# Building a Nanobody Interface on a Small SH3 Domain

## The chemical problem

The target is an SH3 domain-containing protein from Anaerococcus; the sequence used may be only one domain of it. The site mixes two kinds of surface. Leu28, Val55, Leu59 and Ile86 offer greasy patches, while Glu30, Asp51 and Asp70 bring negative charge and Lys52 and Lys84 bring positive charge. Strand and loop backbone is also exposed. A binder must cover the greasy patches without stranding polar groups, and must match each charge with a suitable partner.

Target sequence: MTYNPQHIEIKENKKSKYIDEEVQINGLYETIEDAKMYSKADDSTAFDSLDKGSVVTILEEAEKGFVRVDYNGNQAYVKVSLLKGI

The binder is a nanobody, a single antibody domain that reaches its target mostly through three loops, CDR1, CDR2 and CDR3. Residues are numbered sequentially along each chain, not by an antibody scheme.

Starting nanobody: QVQLQESGGGLVQAGGSLRLSCAASGRISKVPRMGWYRQAPGKERELVATISYHGYERYADSVRGRFTIARDNAKNTVYLQMNSLNPEDTAVYYCNALAVYDGSYLQENYWGQGTQVTVSS

The two are predicted to dock like this:
């Protein structure tokens, strides 16, 4: 067997500066409203949007209340205040 | 492995009701989304309804107001209450779950075997 189709990520809880809960790195989160997708941790870089109820994986916490996420194999920054852990 | 077990399909008269159920089982840590799709002969599979982990519902326009989706997160079970059925609702109904099994952070879609719903006039 030359391929492992399963990629196992280590979940890690970290205290956030921007919400009253820990951010779980590699954890699953649901958008609580429509949320812009940004190419950088910067309000001027929006390029797309996630509908309310979309599910992402938080890859890392970034500056200015952004987190870097994976959505369907695509990475972007979103506001952590618009995410709720599942 | 994640398995989906569907129930509740069958034959019903137009104007009638059916309730579908689907339970996800296996080595599961979370099920971010559950839903129902349907496929009539000669047509592509189409969305009927989905429900997110926190209960955000989506419906196809053709079923809005007649069908209600619900889930029980403790049982990883999704339900579809289908009221005011008409012959155009005749199809195989497939349970779908976006699930993460134990030891993984990856989200994968799983499908049930399908259950036949037939609405006669």
């Amino acid at each position: 067997m030359t391929y492992n189709p399963q990629h196992i990520e280590i979940k890690e809880n970290k205290k956030s500066k921007y919400i009253d809960e820990e951010v779980q790195i590699n954890g699953l989160y649901e958008t609580i409203e429509d949320a812009k997708m940004y190419s950088k941790a910067d309000d001027s870089t929006a390029f797309d949007s996630l509908d309310k109820g979309s599910v992402v994986t938080i890859l890392e916490e970034a500056e200015k209340g952004f987190v870097r996420v994976d959505y369907n194999g695509n990475q972007a920054y979103v506001k952590v205040s618009l995410l709720k852990g599942i | 492995q994640v398995q989906l077990q569907e129930s509740g399909g069958g034959l019903v008269q137009a104007g009638g009701s059916l309730r579908l159920s689907c339970a996800a089982s296996g080595r599961i840590s979370k099920v971010p989304r559950m839903g129902w799709y349907r496929q009539a002969p000669g047509k592509e599979r189409e969305l009927v309804a989905t429900i997110s982990y926190h209960g955000y519902e989506r419906y196809a326009d053709s079923v809005r107001g007649r069908f209600t989706i619900a889930r029980d997160n403790a049982k990883n079970t999704v339900y579809l209450q289908m009221n005011s059925l008409n012959p155009e609702d005749t199809a195989v109904y497939y349970c779908n779950a976006l699930a993460v099994y134990d030891g993984s952070y990856l989200q994968e879609n799983y499908w049930g075997q399908g259950t036949q719903v037939t609405v006669s006039s």

In the starting model, CDR2 dealt with the polar side of the site. The binder's Ser52 and His54 hydrogen-bonded to target Glu30, and His54 also reached Lys84, Gly85 and Ile86. From CDR1, Lys30 and Pro32 covered greasy target residues, and CDR3 added Val100 against Leu28 and Gln107 against Val55.

Nothing here was measured in a laboratory: the structures are computed, and each effect was called from a model's own confidence in the predicted interface. Each variant is compared with the parent, the best-ranked design up to that point.

## Tyr101Asn + Ser104Phe

Both substitutions fell in CDR3. In the parent, the starting design, Tyr101 had no lasting contact with the target, and Ser104 only grazed target His7.

The variant ranked about the same, so the parent stayed as it was. Asn101 still touched nothing consistently, while Phe104 settled against target Pro5. An aromatic ring resting on proline is reasonable chemistry, but this contact apparently added little to the predicted interface.

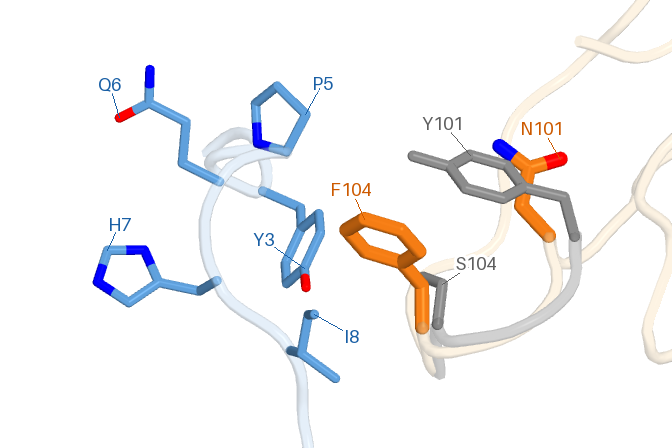
Close-up of Ser104Phe and Tyr101Asn near target residues Pro5, Gln6 and His7, with the old side chains in gray, the new ones in orange and the target's residues in blue. These views use one predicted model apiece and draw its polar contacts as dashes; some don't hold up in repeat predictions, and the text doesn't count them.

## Tyr105Ile

Tyr105, also in CDR3, lay against target Glu9. The substitution exchanged a large aromatic side chain with a hydroxyl for a smaller, purely greasy one.

The variant ranked worse and was not kept. The model could no longer place the binder reliably, so there are no new contacts to interpret. One possible reason is that isoleucine, in this background, did not replace what the larger tyrosine supplied beside Glu9.

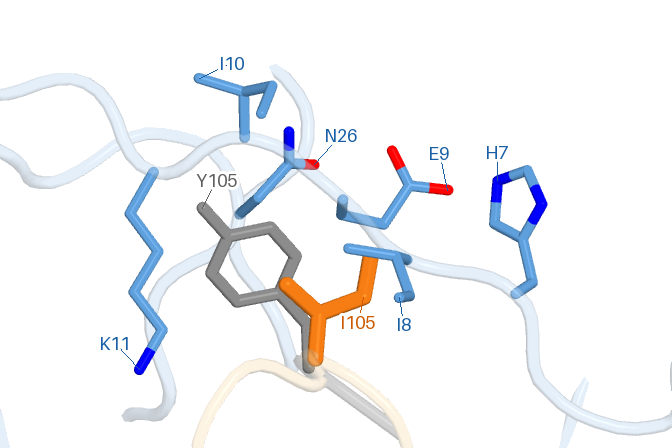
Close-up of Tyr105Ile, the variant laid onto the earlier design's pose, with target residues His7, Glu9 and Asn26 among those drawn.

## Gln107Pro

Gln107, near the end of CDR3, rested its polar side chain on target Val55.

With proline there, the variant ranked better and became the new parent. The pose shifted, and Pro107 now covered target Leu28. Elsewhere, the binder's Lys30 side chain gained a hydrogen bond to the backbone of Ile86, Leu98 moved onto Val55, and the backbone of Tyr105 hydrogen-bonded to Thr57. A likely reason is that nonpolar proline suits this greasy patch better than glutamine, whose amide prefers a hydrogen-bonding partner.

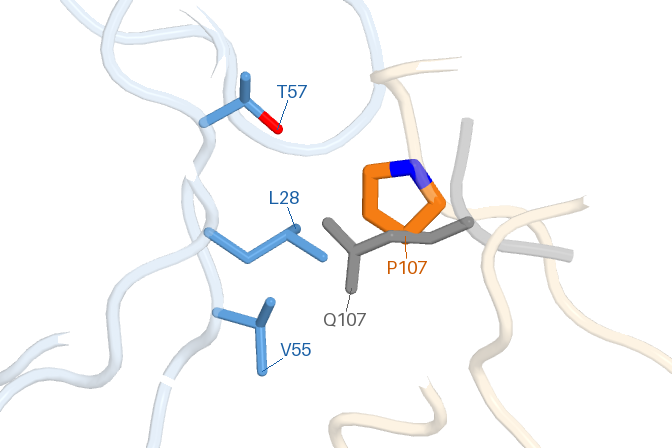
Close-up of Gln107Pro with target residues Leu28, Val55 and Thr57.

## Ser52Lys + His54Ser

Both positions are in CDR2. Ser52 hydrogen-bonded to target Glu30. His54 did much more: its backbone and side chain both hydrogen-bonded to Glu30, its side chain also bonded to the backbone of Gly85, and it lay against Glu30, Lys84 and Ile86.

The variant ranked far worse, and the parent was retained. No dependable binding pose emerged. Serine is probably too small to cover everything histidine had touched, but the pair leaves open how much harm came from Lys52.

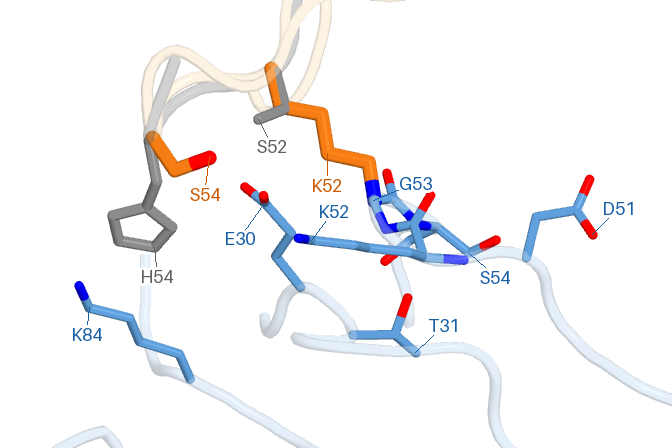
Close-up of His54Ser and Ser52Lys, the variant laid onto the earlier design's pose, with target residues Glu30, Lys52 and Lys84 among those drawn.

## Tyr56His + Pro107Tyr

In CDR2, Tyr56 lay over target Lys52. In CDR3, Pro107 was the recently adopted residue covering Leu28.

This variant ranked far worse, so Tyr56 and Pro107 both stayed. The predicted complex lost its definition, leaving no replacement contacts to compare. Histidine is smaller and more polar than tyrosine, and may have covered Lys52 less well; the bulkier Tyr107 may equally have been at fault.

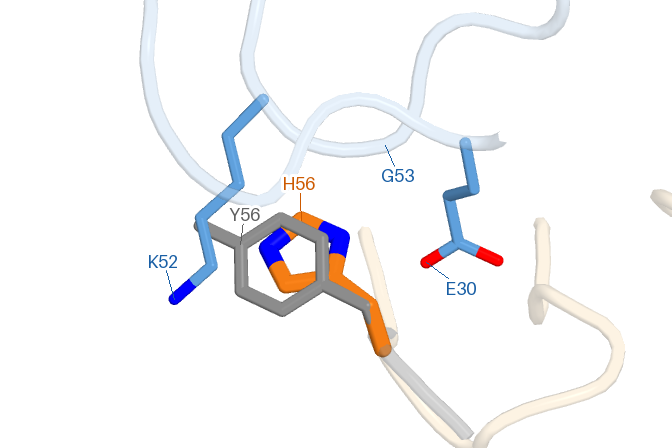
Close-up of Tyr56His, the variant laid onto the earlier design's pose, with target residues Glu30, Lys52 and Gly53.

## Lys30Ile

Lys30 in CDR1 played two roles. Its carbon chain lay along target Leu28 and Ile86, and its charged end hydrogen-bonded to the backbone of Ile86.

The variant ranked worse, and lysine was kept. Ile30 still touched Ile86 but lost both Leu28 and the hydrogen bond. The backbone of the binder's Tyr53 gained a hydrogen bond to Glu30, evidently not enough to compensate. Isoleucine is greasy enough for the patch, but its side chain cannot hydrogen-bond, which probably explains the drop.

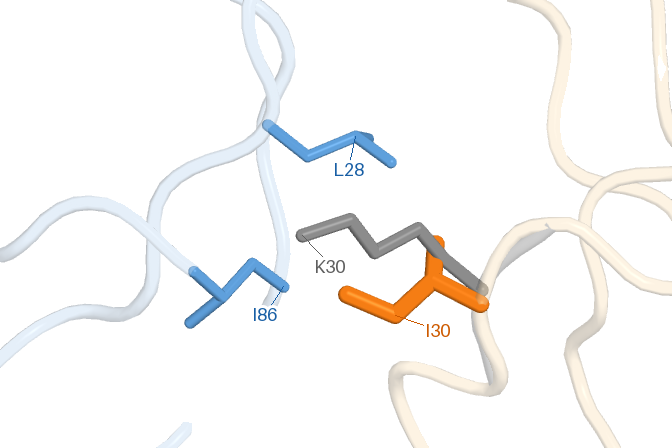
Close-up of Lys30Ile, the old binder laid onto the new pose, with target residues Leu28 and Ile86.

## His54Val + Leu106Tyr

His54 still held its cluster of contacts with target Glu30, Lys84, Gly85 and Ile86. Leu106, in CDR3, rested on Thr57 and Asp70.

The variant ranked far worse and was dropped. The model offered no trustworthy arrangement of the two proteins. Valine could suit Ile86, but its side chain has nothing to offer Glu30 or the Gly85 backbone by way of hydrogen bonds, a plausible source of trouble. The contribution of Tyr106 cannot be separated.

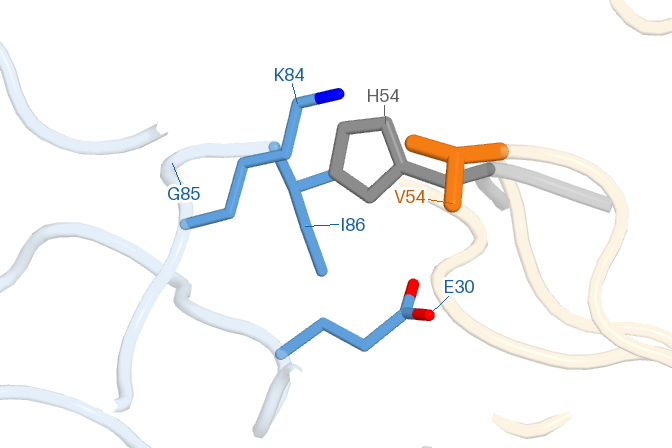
Close-up of His54Val, the variant laid onto the earlier design's pose, with target residues Glu30, Lys84, Gly85 and Ile86.

## Lys30Arg + Ser52Val

Lys30 covered target Leu28 and Ile86 and hydrogen-bonded to the Ile86 backbone, while Ser52 hydrogen-bonded to Glu30. The first substitution kept the positive charge; the second removed a hydroxyl.

The variant ranked far worse, leaving the parent in place. Its pose was too uncertain to read. Valine's side chain cannot make the hydrogen bond that serine gave Glu30, which may account for part of the loss. Whether the bulkier arginine also hurt is unresolved.

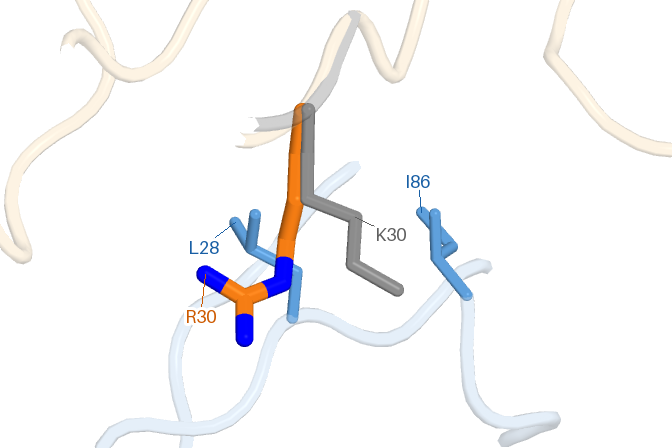
Close-up of Lys30Arg, the variant laid onto the earlier design's pose, with target residues Leu28 and Ile86.

## Ser104Gly

In the current parent, Ser104 of CDR3 made no lasting contact with the target. The substitution removed its small side chain.

The variant ranked worse, so serine remained. Gly104 touched nothing either, but the neighboring Tyr105 lost its backbone hydrogen bond to target Thr57. The binder's Tyr56 meanwhile gained contacts with Glu30 and Gly53. Glycine makes a backbone more flexible, which may have unsettled the loop, though the contacts alone do not prove it.

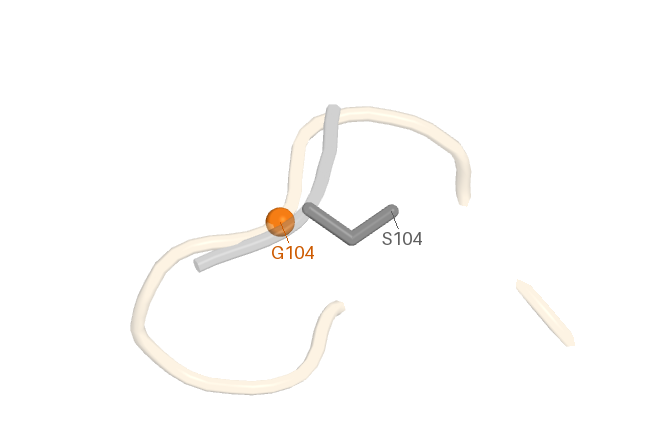
Close-up of Ser104Gly, where no target residue is close enough to be drawn.

## Arg58Ser + Leu98Ile

Arg58, at the end of CDR2, formed a salt bridge with target Asp51. Leu98, at the start of CDR3, lay against Val55.

The variant ranked worse, and neither substitution was carried forward. Both contacts disappeared, as did those of the binder's Leu106 with Thr57 and Asp70. Tyr53 gained a backbone hydrogen bond to Glu30, and Tyr56 gained packing against Glu30 and Ile32. Neutral serine cannot pair with Asp51's charge, a likely part of the cost, but Leu98Ile may have contributed too.

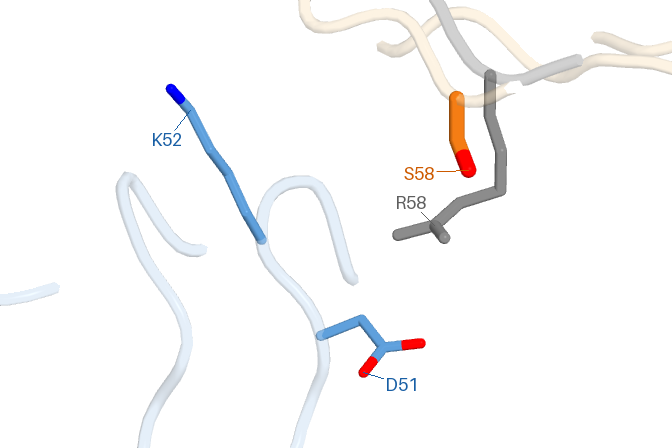
Close-up of Arg58Ser with target residues Asp51 and Lys52.

## Pro32Ala + Tyr105Ile

Pro32 in CDR1 touched target Leu28, Val55 and Ile86. Tyr105 now lay against Asn26, with its backbone hydrogen-bonded to Thr57. This was the second appearance of Tyr105Ile, here in a different background.

The variant ranked better, and both substitutions entered the new parent. Ala32 kept only Val55, whereas Ile105 preserved both of tyrosine's contacts. The backbone of Tyr53 also gained a hydrogen bond to Glu30. That bond may have helped, but the contacts do not fully explain the gain, nor which substitution earned it. Isoleucine's effect evidently depends on its surroundings.

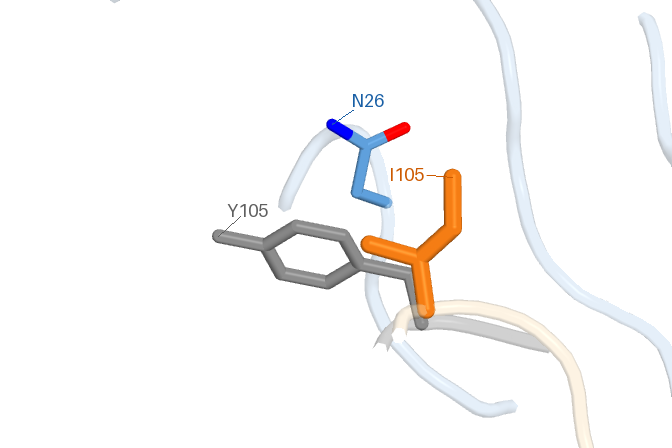
Close-up of Tyr105Ile with target residue Asn26.

## Arg33Asn + Tyr56Arg

Arg33, in CDR1, made only marginal contact with target Val55. Tyr56, in CDR2, lay against Glu30, Lys52 and Gly53.

The variant ranked far worse, and the parent was unchanged. No pose could be relied on. Arginine at 56 swaps an aromatic ring for a positive charge close to positively charged Lys52, and repulsion there is a possible cause. Because Arg33 changed as well, that remains an inference about one half of a pair.

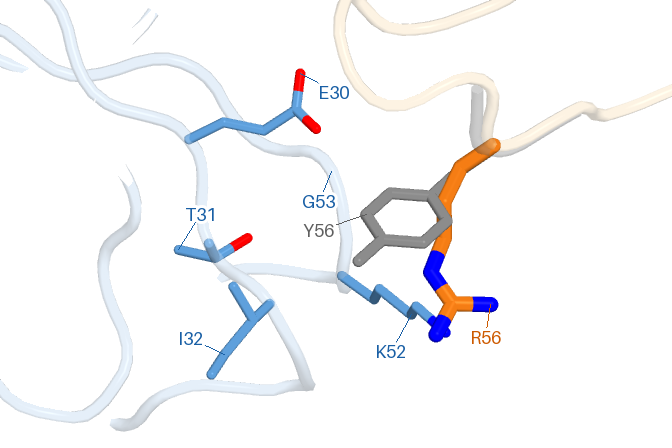
Close-up of Tyr56Arg, the variant laid onto the earlier design's pose, with target residues Glu30, Lys52 and Gly53 among those drawn.

## Tyr53Arg + Leu106Ile

Tyr53 in CDR2 lay on target Ile86 while its backbone hydrogen-bonded to Glu30. Leu106 in CDR3 covered Thr57 and Asp70.

The variant ranked far worse and was set aside. Once again the predicted placement was unreliable. Arginine's charge is a poorer match for greasy Ile86 than tyrosine's ring, which may have mattered. The change at 106 prevents a firm assignment.

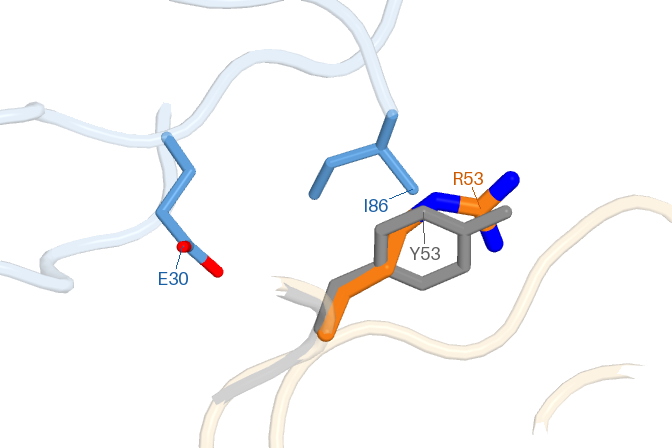
Close-up of Tyr53Arg, the variant laid onto the earlier design's pose, with target residues Glu30 and Ile86.

## Tyr53Leu + Ile105Leu

Tyr53 had the same role as before, on target Ile86 with a backbone hydrogen bond to Glu30. Ile105 lay against Asn26, its backbone bonded to Thr57. Both replacements were greasy.

The variant ranked far worse, so Tyr53 and Ile105 stayed. The model gave no settled interface. Leucine lacks tyrosine's broad ring, so it may have covered the site less fully, but the Ile105Leu change could also have contributed.

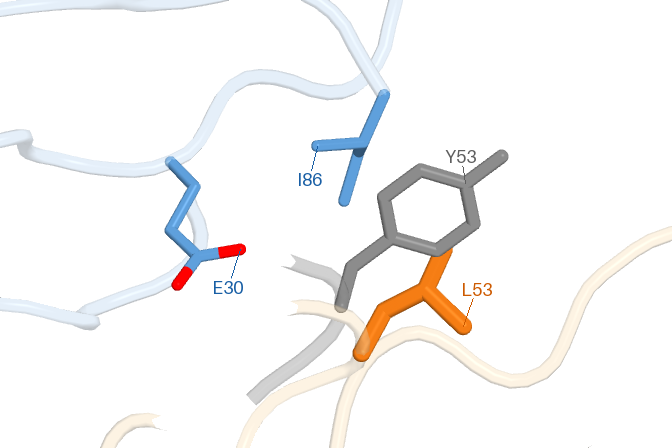
Close-up of Tyr53Leu with target residues Glu30 and Ile86.

## Lys30Ile + Ile105Thr

Lys30 again combined contacts to target Leu28 and Ile86 with a hydrogen bond to the Ile86 backbone. Ile105 lay against Asn26 and held Thr57 through its backbone.

The variant ranked far worse, and the parent stood. Ile30 merely brushed Leu28 and Ile86, and Thr105 held on to nothing consistently. The loss of lysine's hydrogen bond fits the earlier result for Lys30Ile alone. Threonine, more polar than isoleucine, may have added to the damage.

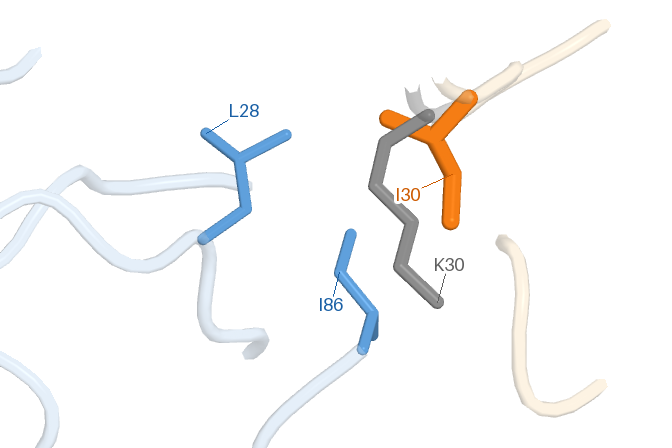
Close-up of Lys30Ile with target residues Leu28 and Ile86.

## Arg58Lys + Leu106Phe

Arg58 now hydrogen-bonded to the backbone of target Lys52. Leu106 lay against Thr57 and Asp70. One substitution kept a positive charge; the other enlarged a greasy side chain.

The variant ranked better, and both changes passed into the new parent. Lys58 formed a salt bridge with Asp51, and Phe106 spread across Gln6, Thr57, Leu59 and Asp70. The binder's Ile105 also gained contacts with Glu9 and Thr57. Phenylalanine's larger surface probably helped, as may the salt bridge, but their shares are unknown.

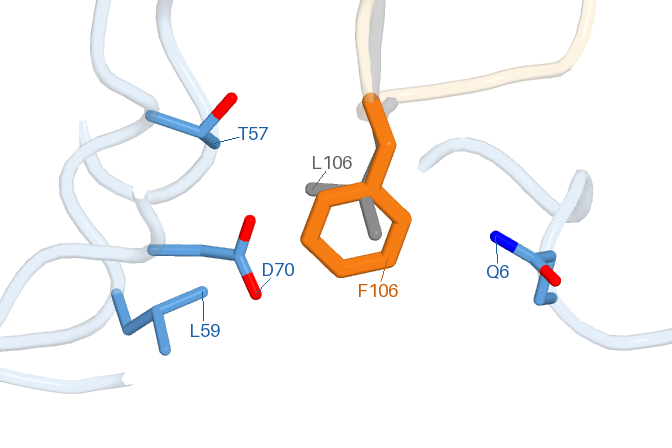
Close-up of Leu106Phe, the old binder laid onto the new pose, with target residues Gln6, Thr57, Leu59 and Asp70.

## Ser104Gly, in the new background

Ser104 now sat at the fringe of the interface, just meeting target Gln6 and Glu9. The substitution was the same one tried earlier.

This time the variant ranked about the same, and serine was kept. Gly104 made no lasting contact, and Ile105 lost its packing against Glu9 and Thr57. Those losses seem to have mattered little to the prediction. The contacts do not explain why glycine was tolerated better here than before.

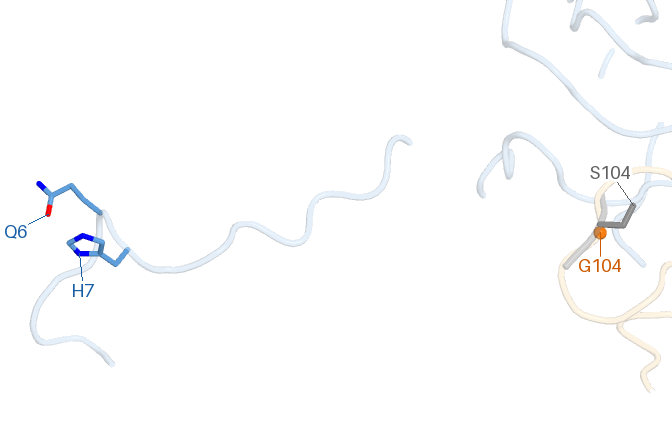
Close-up of Ser104Gly with target residues Gln6 and His7.

## Arg33Lys + Tyr101Leu

Arg33 in CDR1 skimmed target Gly53 and Val55 without a firm hold. Tyr101 in CDR3 had no lasting contact.

The variant ranked better, and both substitutions were adopted. The Lys33 side chain now hydrogen-bonded to the backbone of Gly53, while Leu101 remained clear of the target. The new hydrogen bond is the visible candidate for the gain, although an indirect effect of Leu101 cannot be excluded.

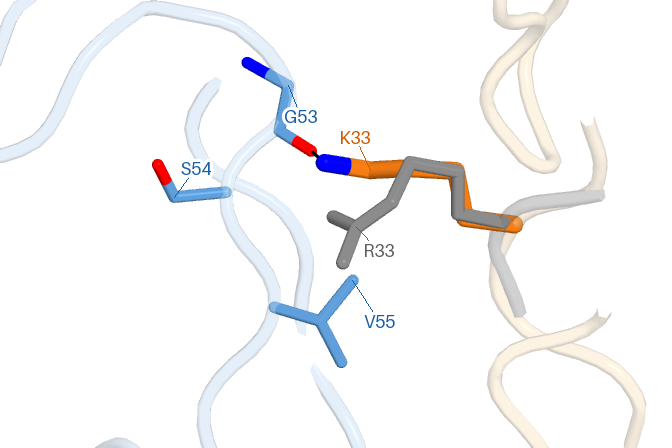
Close-up of Arg33Lys with target residues Gly53, Ser54 and Val55.

## His54Thr + Tyr56Asp

His54's backbone hydrogen-bonded to target Glu30, and its side chain bonded to the Gly85 backbone and lay against Glu30 and Lys84. Tyr56 covered Lys52.

The variant ranked worse, and the parent was kept. Thr54 held Glu30 through both backbone and side chain but lost Lys84 and Gly85. Asp56 gained a salt bridge with Lys52, yet the binder's Lys58 gave up its own with Asp51 and bonded to the Lys52 backbone instead. The new charge pair may therefore have been offset by losses around it.

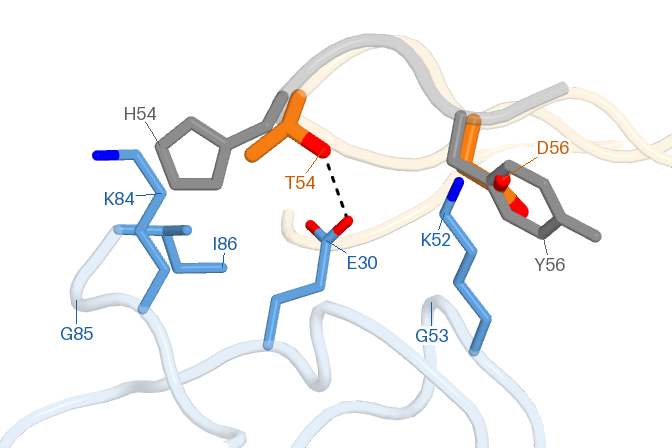
Close-up of His54Thr and Tyr56Asp with target residues Glu30, Lys52, Lys84 and Gly85 among those drawn.

## The best-ranked design

The best-ranked design is the parent that entered the preceding comparison. It carries Pro32Ala, Arg33Lys, Arg58Lys, Tyr101Leu, Tyr105Ile, Leu106Phe and Gln107Pro. It ranked far better than the starting nanobody, with a confidently predicted interface; whether it binds in reality is unknown.

Best-ranked nanobody: QVQLQESGGGLVQAGGSLRLSCAASGRISKVAKMGWYRQAPGKERELVATISYHGYEKYADSVRGRFTIARDNAKNTVYLQMNSLNPEDTAVYYCNALAVLDGSIFPENYWGQGTQVTVSS

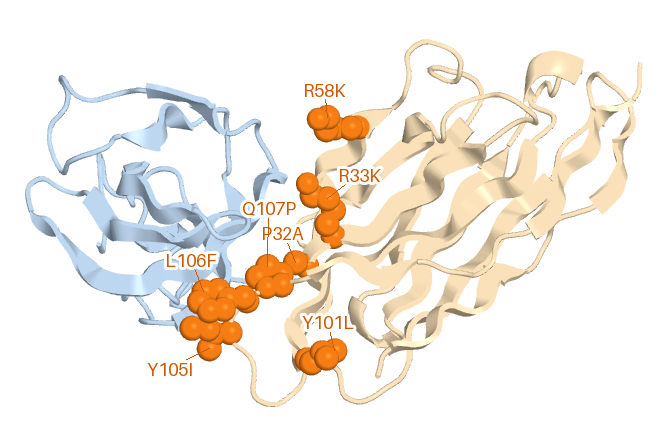
The whole final complex, with the target in pale blue, the binder in pale orange and the side chains that differ from the start shown as orange spheres.

## What this target wants from a binder

The predictions favor a CDR2 that meets the polar side of the site precisely. Position 54 favors histidine, which serves target Glu30, Lys84 and Gly85 together; serine, valine and threonine all appeared in variants that ranked lower, though always with a partner change. Ser52 hydrogen-bonds to Glu30, and both pairs that replaced it fared badly. Tyrosine is favored at 53, against Ile86, and at 56, over Lys52. Every replacement tried at either position came in a losing pair. At 58, a positive charge suits Asp51: lysine arrived in a winning pair, neutral serine in a losing one.

In CDR1, position 30 wants a side chain that is both long and able to hydrogen-bond. Lysine covers Leu28 and Ile86 and, in several models, reaches the Ile86 backbone. Isoleucine ranked worse by itself, so grease alone is not enough there. Ala32 and Lys33 both belong to the best design, but each was adopted alongside another change.

CDR3 should supply the greasy surface. Proline at 107, against Leu28, has the clearest support because it was tested alone. Phenylalanine at 106 reaches Thr57, Leu59 and Asp70, and Leu98 and Val100 cover Val55 and Leu28. Isoleucine at 105 is favored only in context: alone in the starting design it ranked worse, and with Ala32 it ranked better.

The main things to avoid are trading away a side chain that does several jobs, placing a charge against a greasy patch, and assuming that a new contact outweighs the ones it displaces. Positions 101 and 104 touch the target little, so changes there are harder to predict from contacts. Where substitutions were made together, these lessons are best treated as hypotheses to test one change at a time.